Q: A lone leucine sits among glycines in a loop of our target, phospholipase A2. Here are the target and a helical minibinder of 82 residues.

Target: MKLLLLAALLTAGVTAHSISTRAVWQFRNMIKCTIPGSDPLREYNNYGCYCGLGGSGTPVDDLDRCCQTHDHCYNQAKKLESCKFLIDNPYTNTYSYKCSGNVITCSDKNNDCESFICNCDRQAAICFSKVPYNKEYKDLDTKKHC

Starting binder: QSKLTEEELRVIAEMIAMILLAKEDGYDPVDLVVKMYERVKDKYPGRKLLTDFLEMARETLKKTDNKEVLIEEFKKFIAANQ

How do they meet?

A: That leucine, the target's Leu53, lies against the binder's first two helices. The first also reaches the target's Trp25 and Arg28, and the second follows the loop toward Thr142. All structures and binding effects here are computed predictions, with no experiment behind them.

Q: Every mutation is in the binder, and each step is compared with the best design so far, the incumbent. True or false: Asp42Glu would cost some binding.

A: True, predicted binding drops. Glu42 keeps the hydrogen bond to the target's Thr142 and adds one to the Lys143 backbone, but other binder residues lose touch with the target's Gly52, Leu53 and Gly55. The longer side chain may nudge the binder off that loop. Asp42 stays.

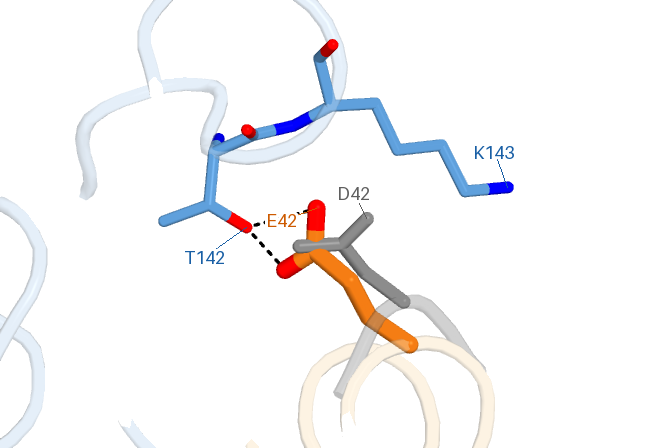
Asp42Glu beside Thr142 and Lys143, with the old side chain gray, the new one orange and target residues blue. The close-ups each come from a single predicted structure, whose polar contacts are dashed; the text goes by what most predictions agree on, which may be fewer bonds.

Q: How would Leu4Gln+Glu14Pro+Leu32Pro+Asp42Met change the interaction?

A: It is predicted to weaken greatly, with no reliable bound arrangement. Glu14 had contacted the target's Leu53 and Tyr91, and Asp42 its Thr142. Prolines inside both interface helices plausibly disrupt them, though no mutation is tested alone. The set is dropped.

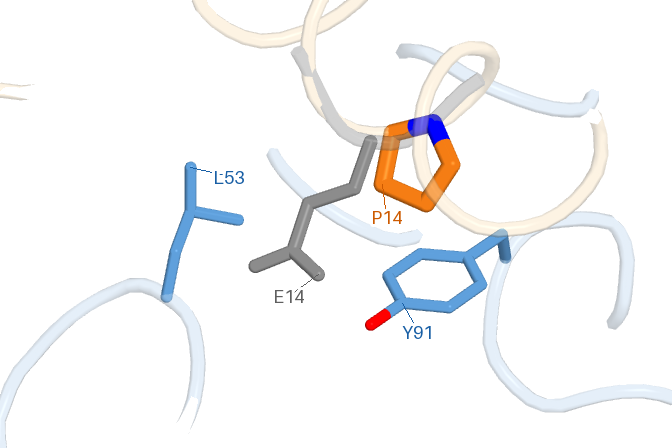
Glu14Pro laid onto the earlier pose, near the target's Leu53 and Tyr91.

Q: Which way does Glu6Lys+Glu14Ile shift affinity?

A: Upward, by prediction. The binder repositions, and Lys6 forms a salt bridge with the target's Asp88. Ile14 gives up a hydrogen bond to the target's Tyr91 but still rests against it and Leu53, greasy neighbors that may suit isoleucine. Either mutation could be responsible, and both enter the incumbent.

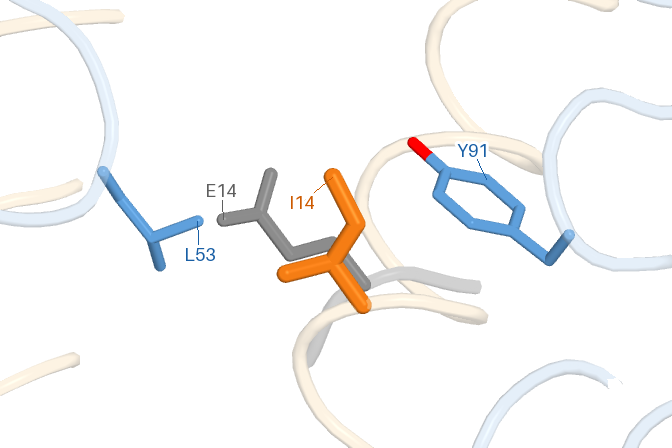
Glu14Ile with the target's Leu53 and Tyr91.

Q: True or false: Lys3Gln+Leu9Ile would cost some binding.

A: False; predicted binding holds about level. Neither position touches the target consistently, before or after, although the pose moves and the binder's Arg10 reaches the target's Asp88 and Asn89. Neither mutation is kept.

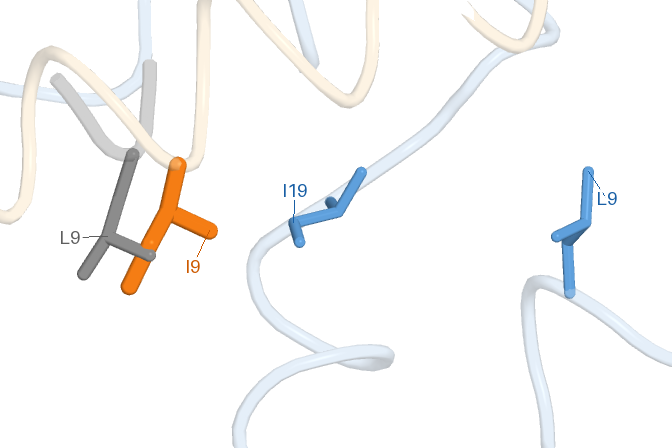
Leu9Ile in the binder, shown with the target's Leu9 and Ile19.

Q: How would Lys43Phe change the interaction?

A: The model strengthens it. Lys43 lay against the target's Gly54, Gly55 and Thr142 and hydrogen-bonded to Ser56. Phe43 loses that bond but covers all those residues and Cys146 as the pose adjusts. Glycines leave the backbone exposed, which probably suits a flat ring. Phe43 joins the incumbent.

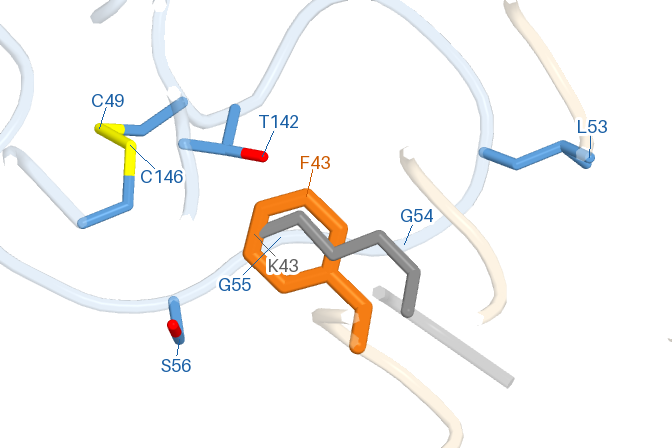
Lys43Phe with the target's Gly54, Gly55, Ser56, Thr142 and Cys146.

Q: Predict the direction of affinity for Ala17Gly.

A: Neither direction; it is likely about unchanged. Ala17 rested on the target's Val24, which glycine only grazes, and the binder's Glu24 loses its hydrogen bond to the target's Trp25. The methyl group seems to contribute little. Ala17 stays.

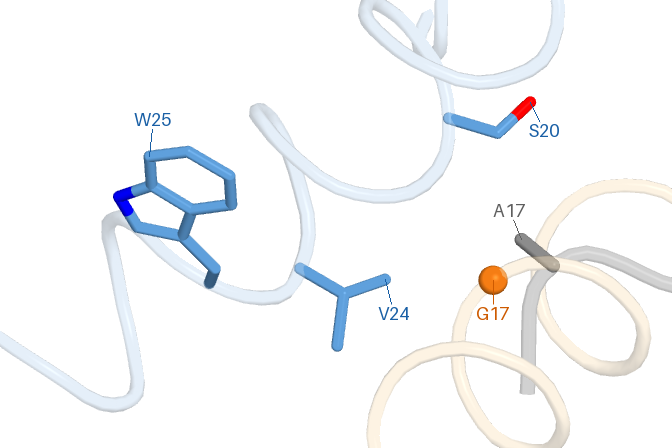
Ala17Gly near the target's Ser20, Val24 and Trp25.

Q: True or false: Glu7Leu+Arg39Leu+Lys75Pro+Ile78Ser would cost some binding.

A: True, the predicted loss is large, and no dependable complex emerges. Arg39 had hydrogen-bonded to the target's Asn46 and the backbone of Gly48, Cys49, Leu53 and Gly54, which leucine's side chain cannot do. But Glu7's salt bridge to the target's Lys78 also goes, and proline enters a helix, so the cause is uncertain. All are discarded.

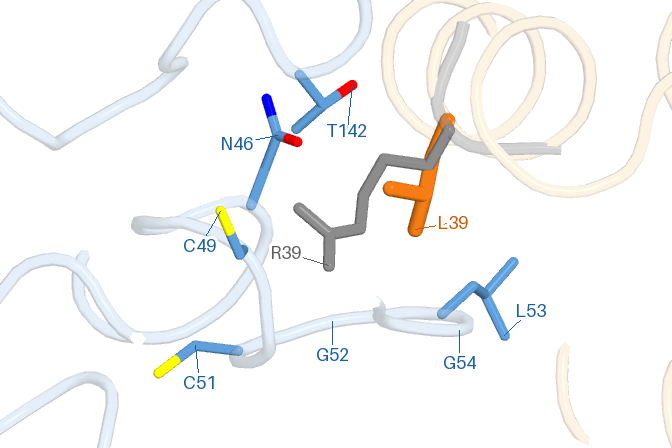
Arg39Leu laid onto the earlier pose, near the target's Asn46, Cys49, Leu53 and Gly54.

Q: How would Ala17Gly+Lys23Arg+Lys35Gln+Lys75Ala change the interaction?

A: It likely wouldn't change much. Lys35 had a salt bridge to the target's Asp139 but sat near the like-charged Lys138; Gln35 instead hydrogen-bonds to Asn45 and Asp139, perhaps an even trade. Gly17 loosens its contact, Arg23 makes no lasting one, and Ala75 meets the target's Leu9. The incumbent stands.

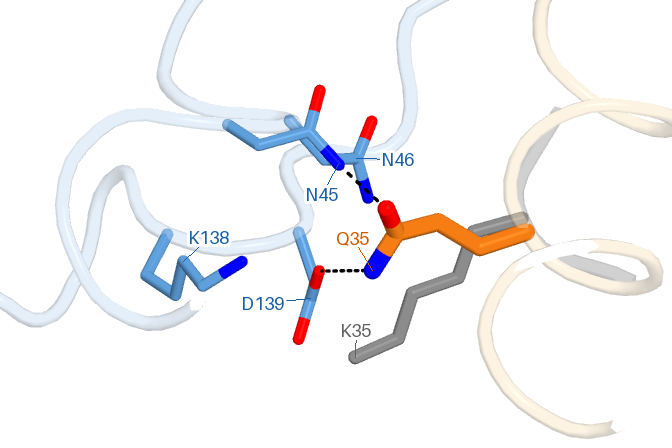
Lys35Gln with the target's Asn45, Asn46, Lys138 and Asp139.

Q: Which way does Lys75Arg shift affinity?

A: Neither way appreciably, in the model. Arginine settles against the target's Thr11, which lysine only brushed, but this peripheral contact appears to add little. Lys75 stays.

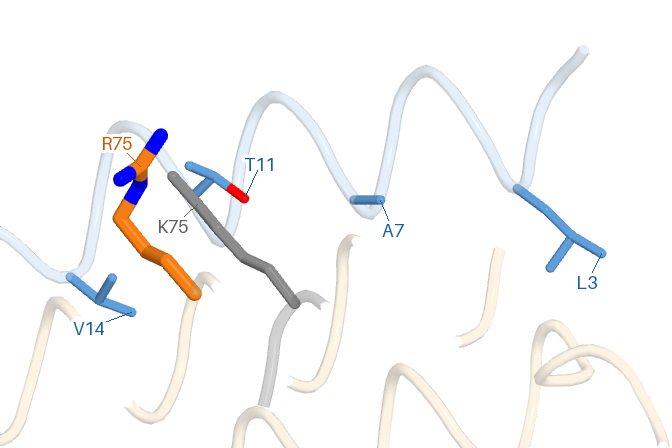
Lys75Arg near the target's Ala7 and Thr11.

Q: True or false: Ile71Glu would cost some binding.

A: False; binding is expected to stay about the same. The pose moves and a glancing contact with the target's Leu10 disappears, again suggesting that the binder's fourth helix carries little of the interface. Ile71 stays.

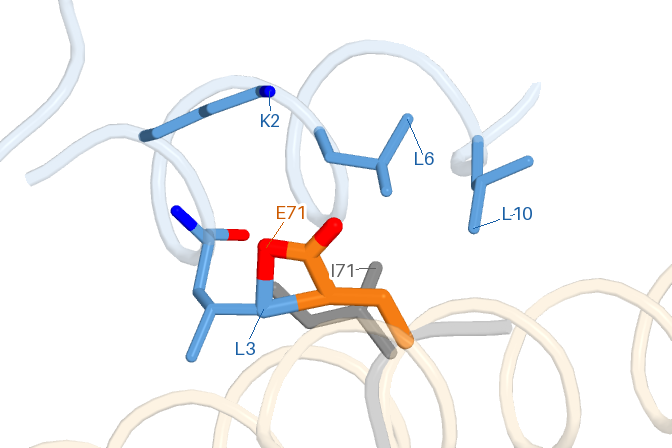
Ile71Glu near the target's Leu6 and Leu10.

Q: How would Lys6Pro+Arg10Glu+Asp42Thr+Asn81Tyr change the interaction?

A: It is predicted to grow stronger. Arg10 sat near the target's positive Lys78, and Glu10 turns that repulsion into a salt bridge, while giving up contacts around Asp88. Thr42 keeps aspartate's hydrogen bonds to the target's Thr142 and Lys143 backbone. Pro6 loses the Asp88 salt bridge, and Tyr81 makes no lasting contact. The charge reversal is a plausible cause, but is not isolated. All four enter the incumbent.

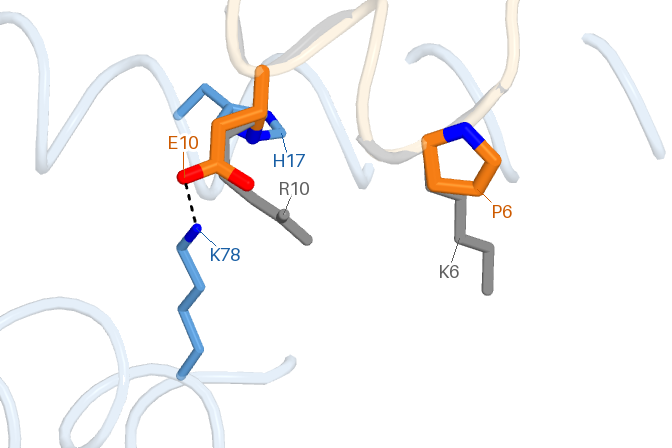
Arg10Glu and Lys6Pro, with the old binder laid onto the new pose, near the target's His17 and Lys78.

Q: Predict the direction of affinity for Glu10Asn+Phe43Met.

A: Downward; affinity likely drops. Neutral Asn10 exchanges the salt bridge with the target's Lys78 for a touch on Asn89. Met43 still lies on the target's loop but misses Ser56 and Cys146, which the ring reached. Either loss could matter, and neither mutation is kept.

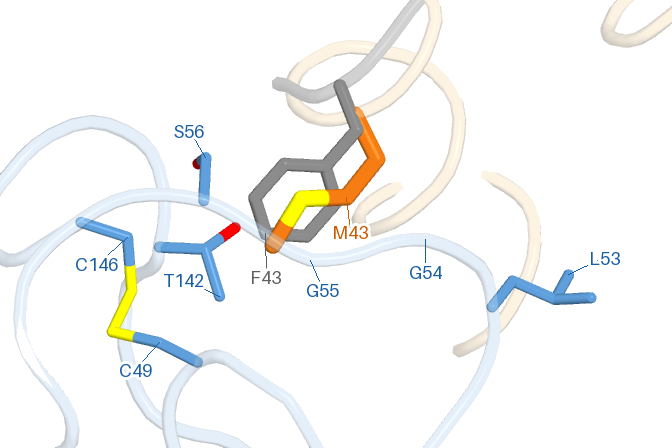
Phe43Met with the target's Gly54, Gly55, Ser56 and Cys146.

Q: True or false: Ala17Val+Leu32Arg would cost some binding.

A: True, and the computed loss is large. Val17 meets the target's Val24 where alanine now touches Thr21, and Arg32 gains a hydrogen bond to the target's Leu41 backbone. The binder shifts, and its Leu21 and Glu24 lose the target's Arg28. Added bulk at either position may displace the first helix. The pair is dropped.

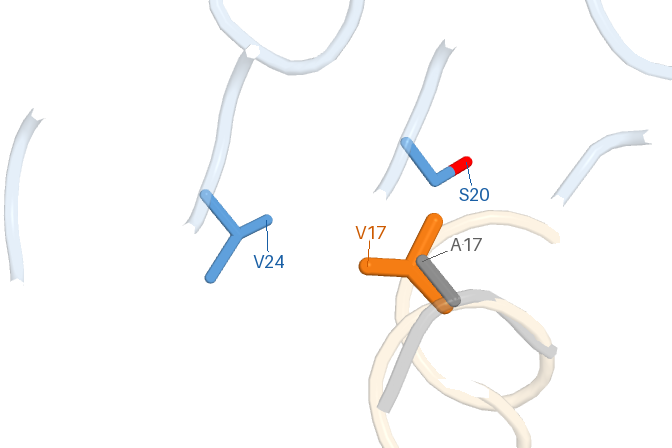
Ala17Val, with the old binder laid onto the new pose, near the target's Ser20 and Val24.

Q: How would Met18Phe+Lys35Gln+Thr42Asp+Phe43Lys change the interaction?

A: Predicted binding weakens sharply, leaving no trustworthy pose. Lys43 removes the favored ring from the loop, and Phe18 may crowd the target's Leu41 and Asn45, where methionine fitted. Gln35 and Asp42 were tolerated earlier, so they are weaker suspects. The incumbent stands.

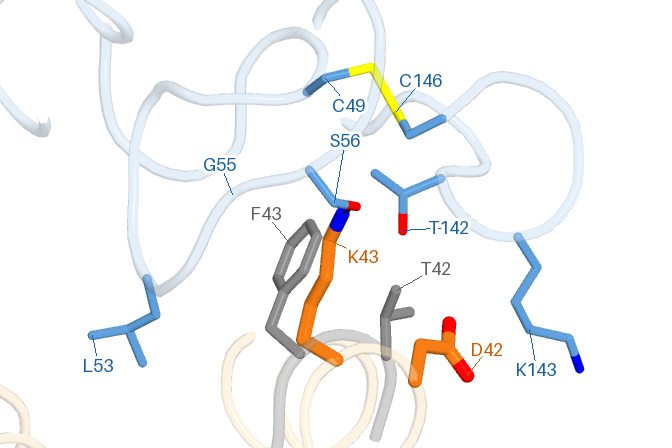
Phe43Lys and Thr42Asp near the target's Gly55, Thr142, Lys143 and Cys146.

Q: Which way does Ala13Pro+Glu24Ser+Arg39Asn+Gln82Val shift affinity?

A: Steeply downward, by prediction. Asn39 hydrogen-bonds to the target's Asn46 and Thr142 but loses arginine's bonds to the loop backbone, probably for lack of reach. Ser24 loses the salt bridge to the target's Arg28 and the hydrogen bond to Trp25. Pro13 may also bend the first helix, while Val82 touches the target's Leu6. The effects cannot be separated, and none is kept.

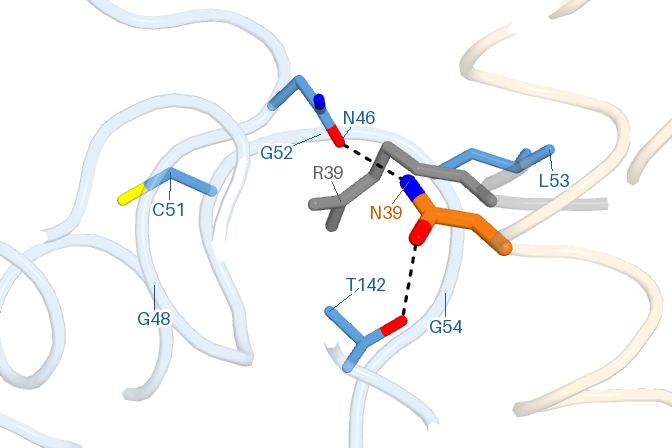
Arg39Asn with the target's Asn46, Gly48, Leu53, Gly54 and Thr142.

Q: True or false: Arg39His+Phe43Asp+Lys67Arg+Gln82Thr would cost some binding.

A: True; predicted binding falls heavily, and the binder finds no convincing placement. Histidine is shorter than arginine and mostly uncharged, and aspartate puts a charge where the ring lay, so both likely fit the target's loop poorly. Positions 67 and 82 had little or no contact. The set is discarded.

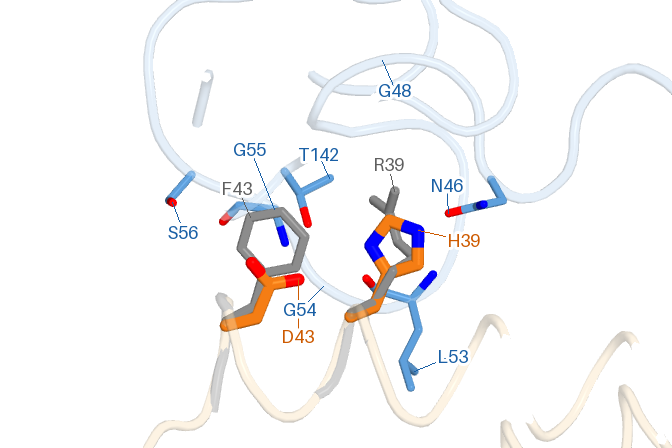
Arg39His and Phe43Asp laid onto the earlier pose, near the target's Asn46, Leu53, Gly54, Gly55 and Thr142.

Q: Which design comes out best?

A: The one carrying Glu6Pro+Arg10Glu+Glu14Ile+Asp42Thr+Lys43Phe+Asn81Tyr relative to the start. It is predicted to bind far better, with a confidently modelled interface.

Its sequence: QSKLTPEELEVIAIMIAMILLAKEDGYDPVDLVVKMYERVKTFYPGRKLLTDFLEMARETLKKTDNKEVLIEEFKKFIAAYQ

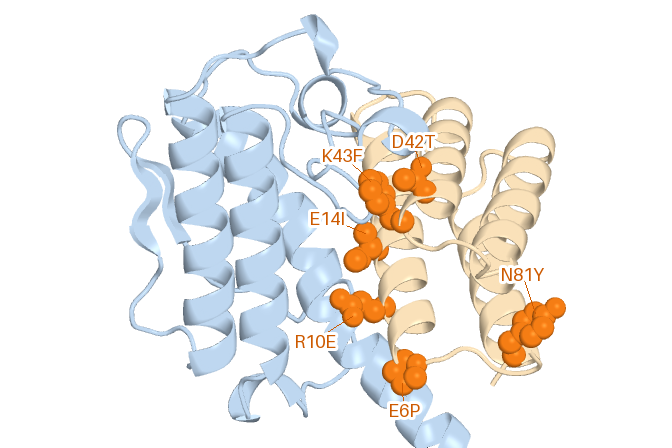
The whole final complex, with the target pale blue, the binder pale orange and side chains that differ from the start as orange spheres.

Q: What does this target want from a binder?

A: The predictions favor a close fit to its glycine-rich loop: Arg39 bonding to the backbone, an aromatic ring at 43, and hydrophobic Val11, Met15 and Met36 around the target's Leu53. Phe43 is the only improvement shown in isolation. Every variant replacing Arg39 fares far worse, though each carries other mutations.

Beside the loop, they favor a short hydrogen-bonding side chain at binder position 42, facing the target's Thr142. Along the first helix, they favor a small residue at 17, Met18 against the target's Leu41, Leu21 against its Trp25, and acids at 10, 24 and 25 facing its Lys78 and Arg28.

They argue against lengthening position 42 or putting a charge at 43 and, less certainly, against bulk at 17, 18 or 32 and prolines in the middle of helices.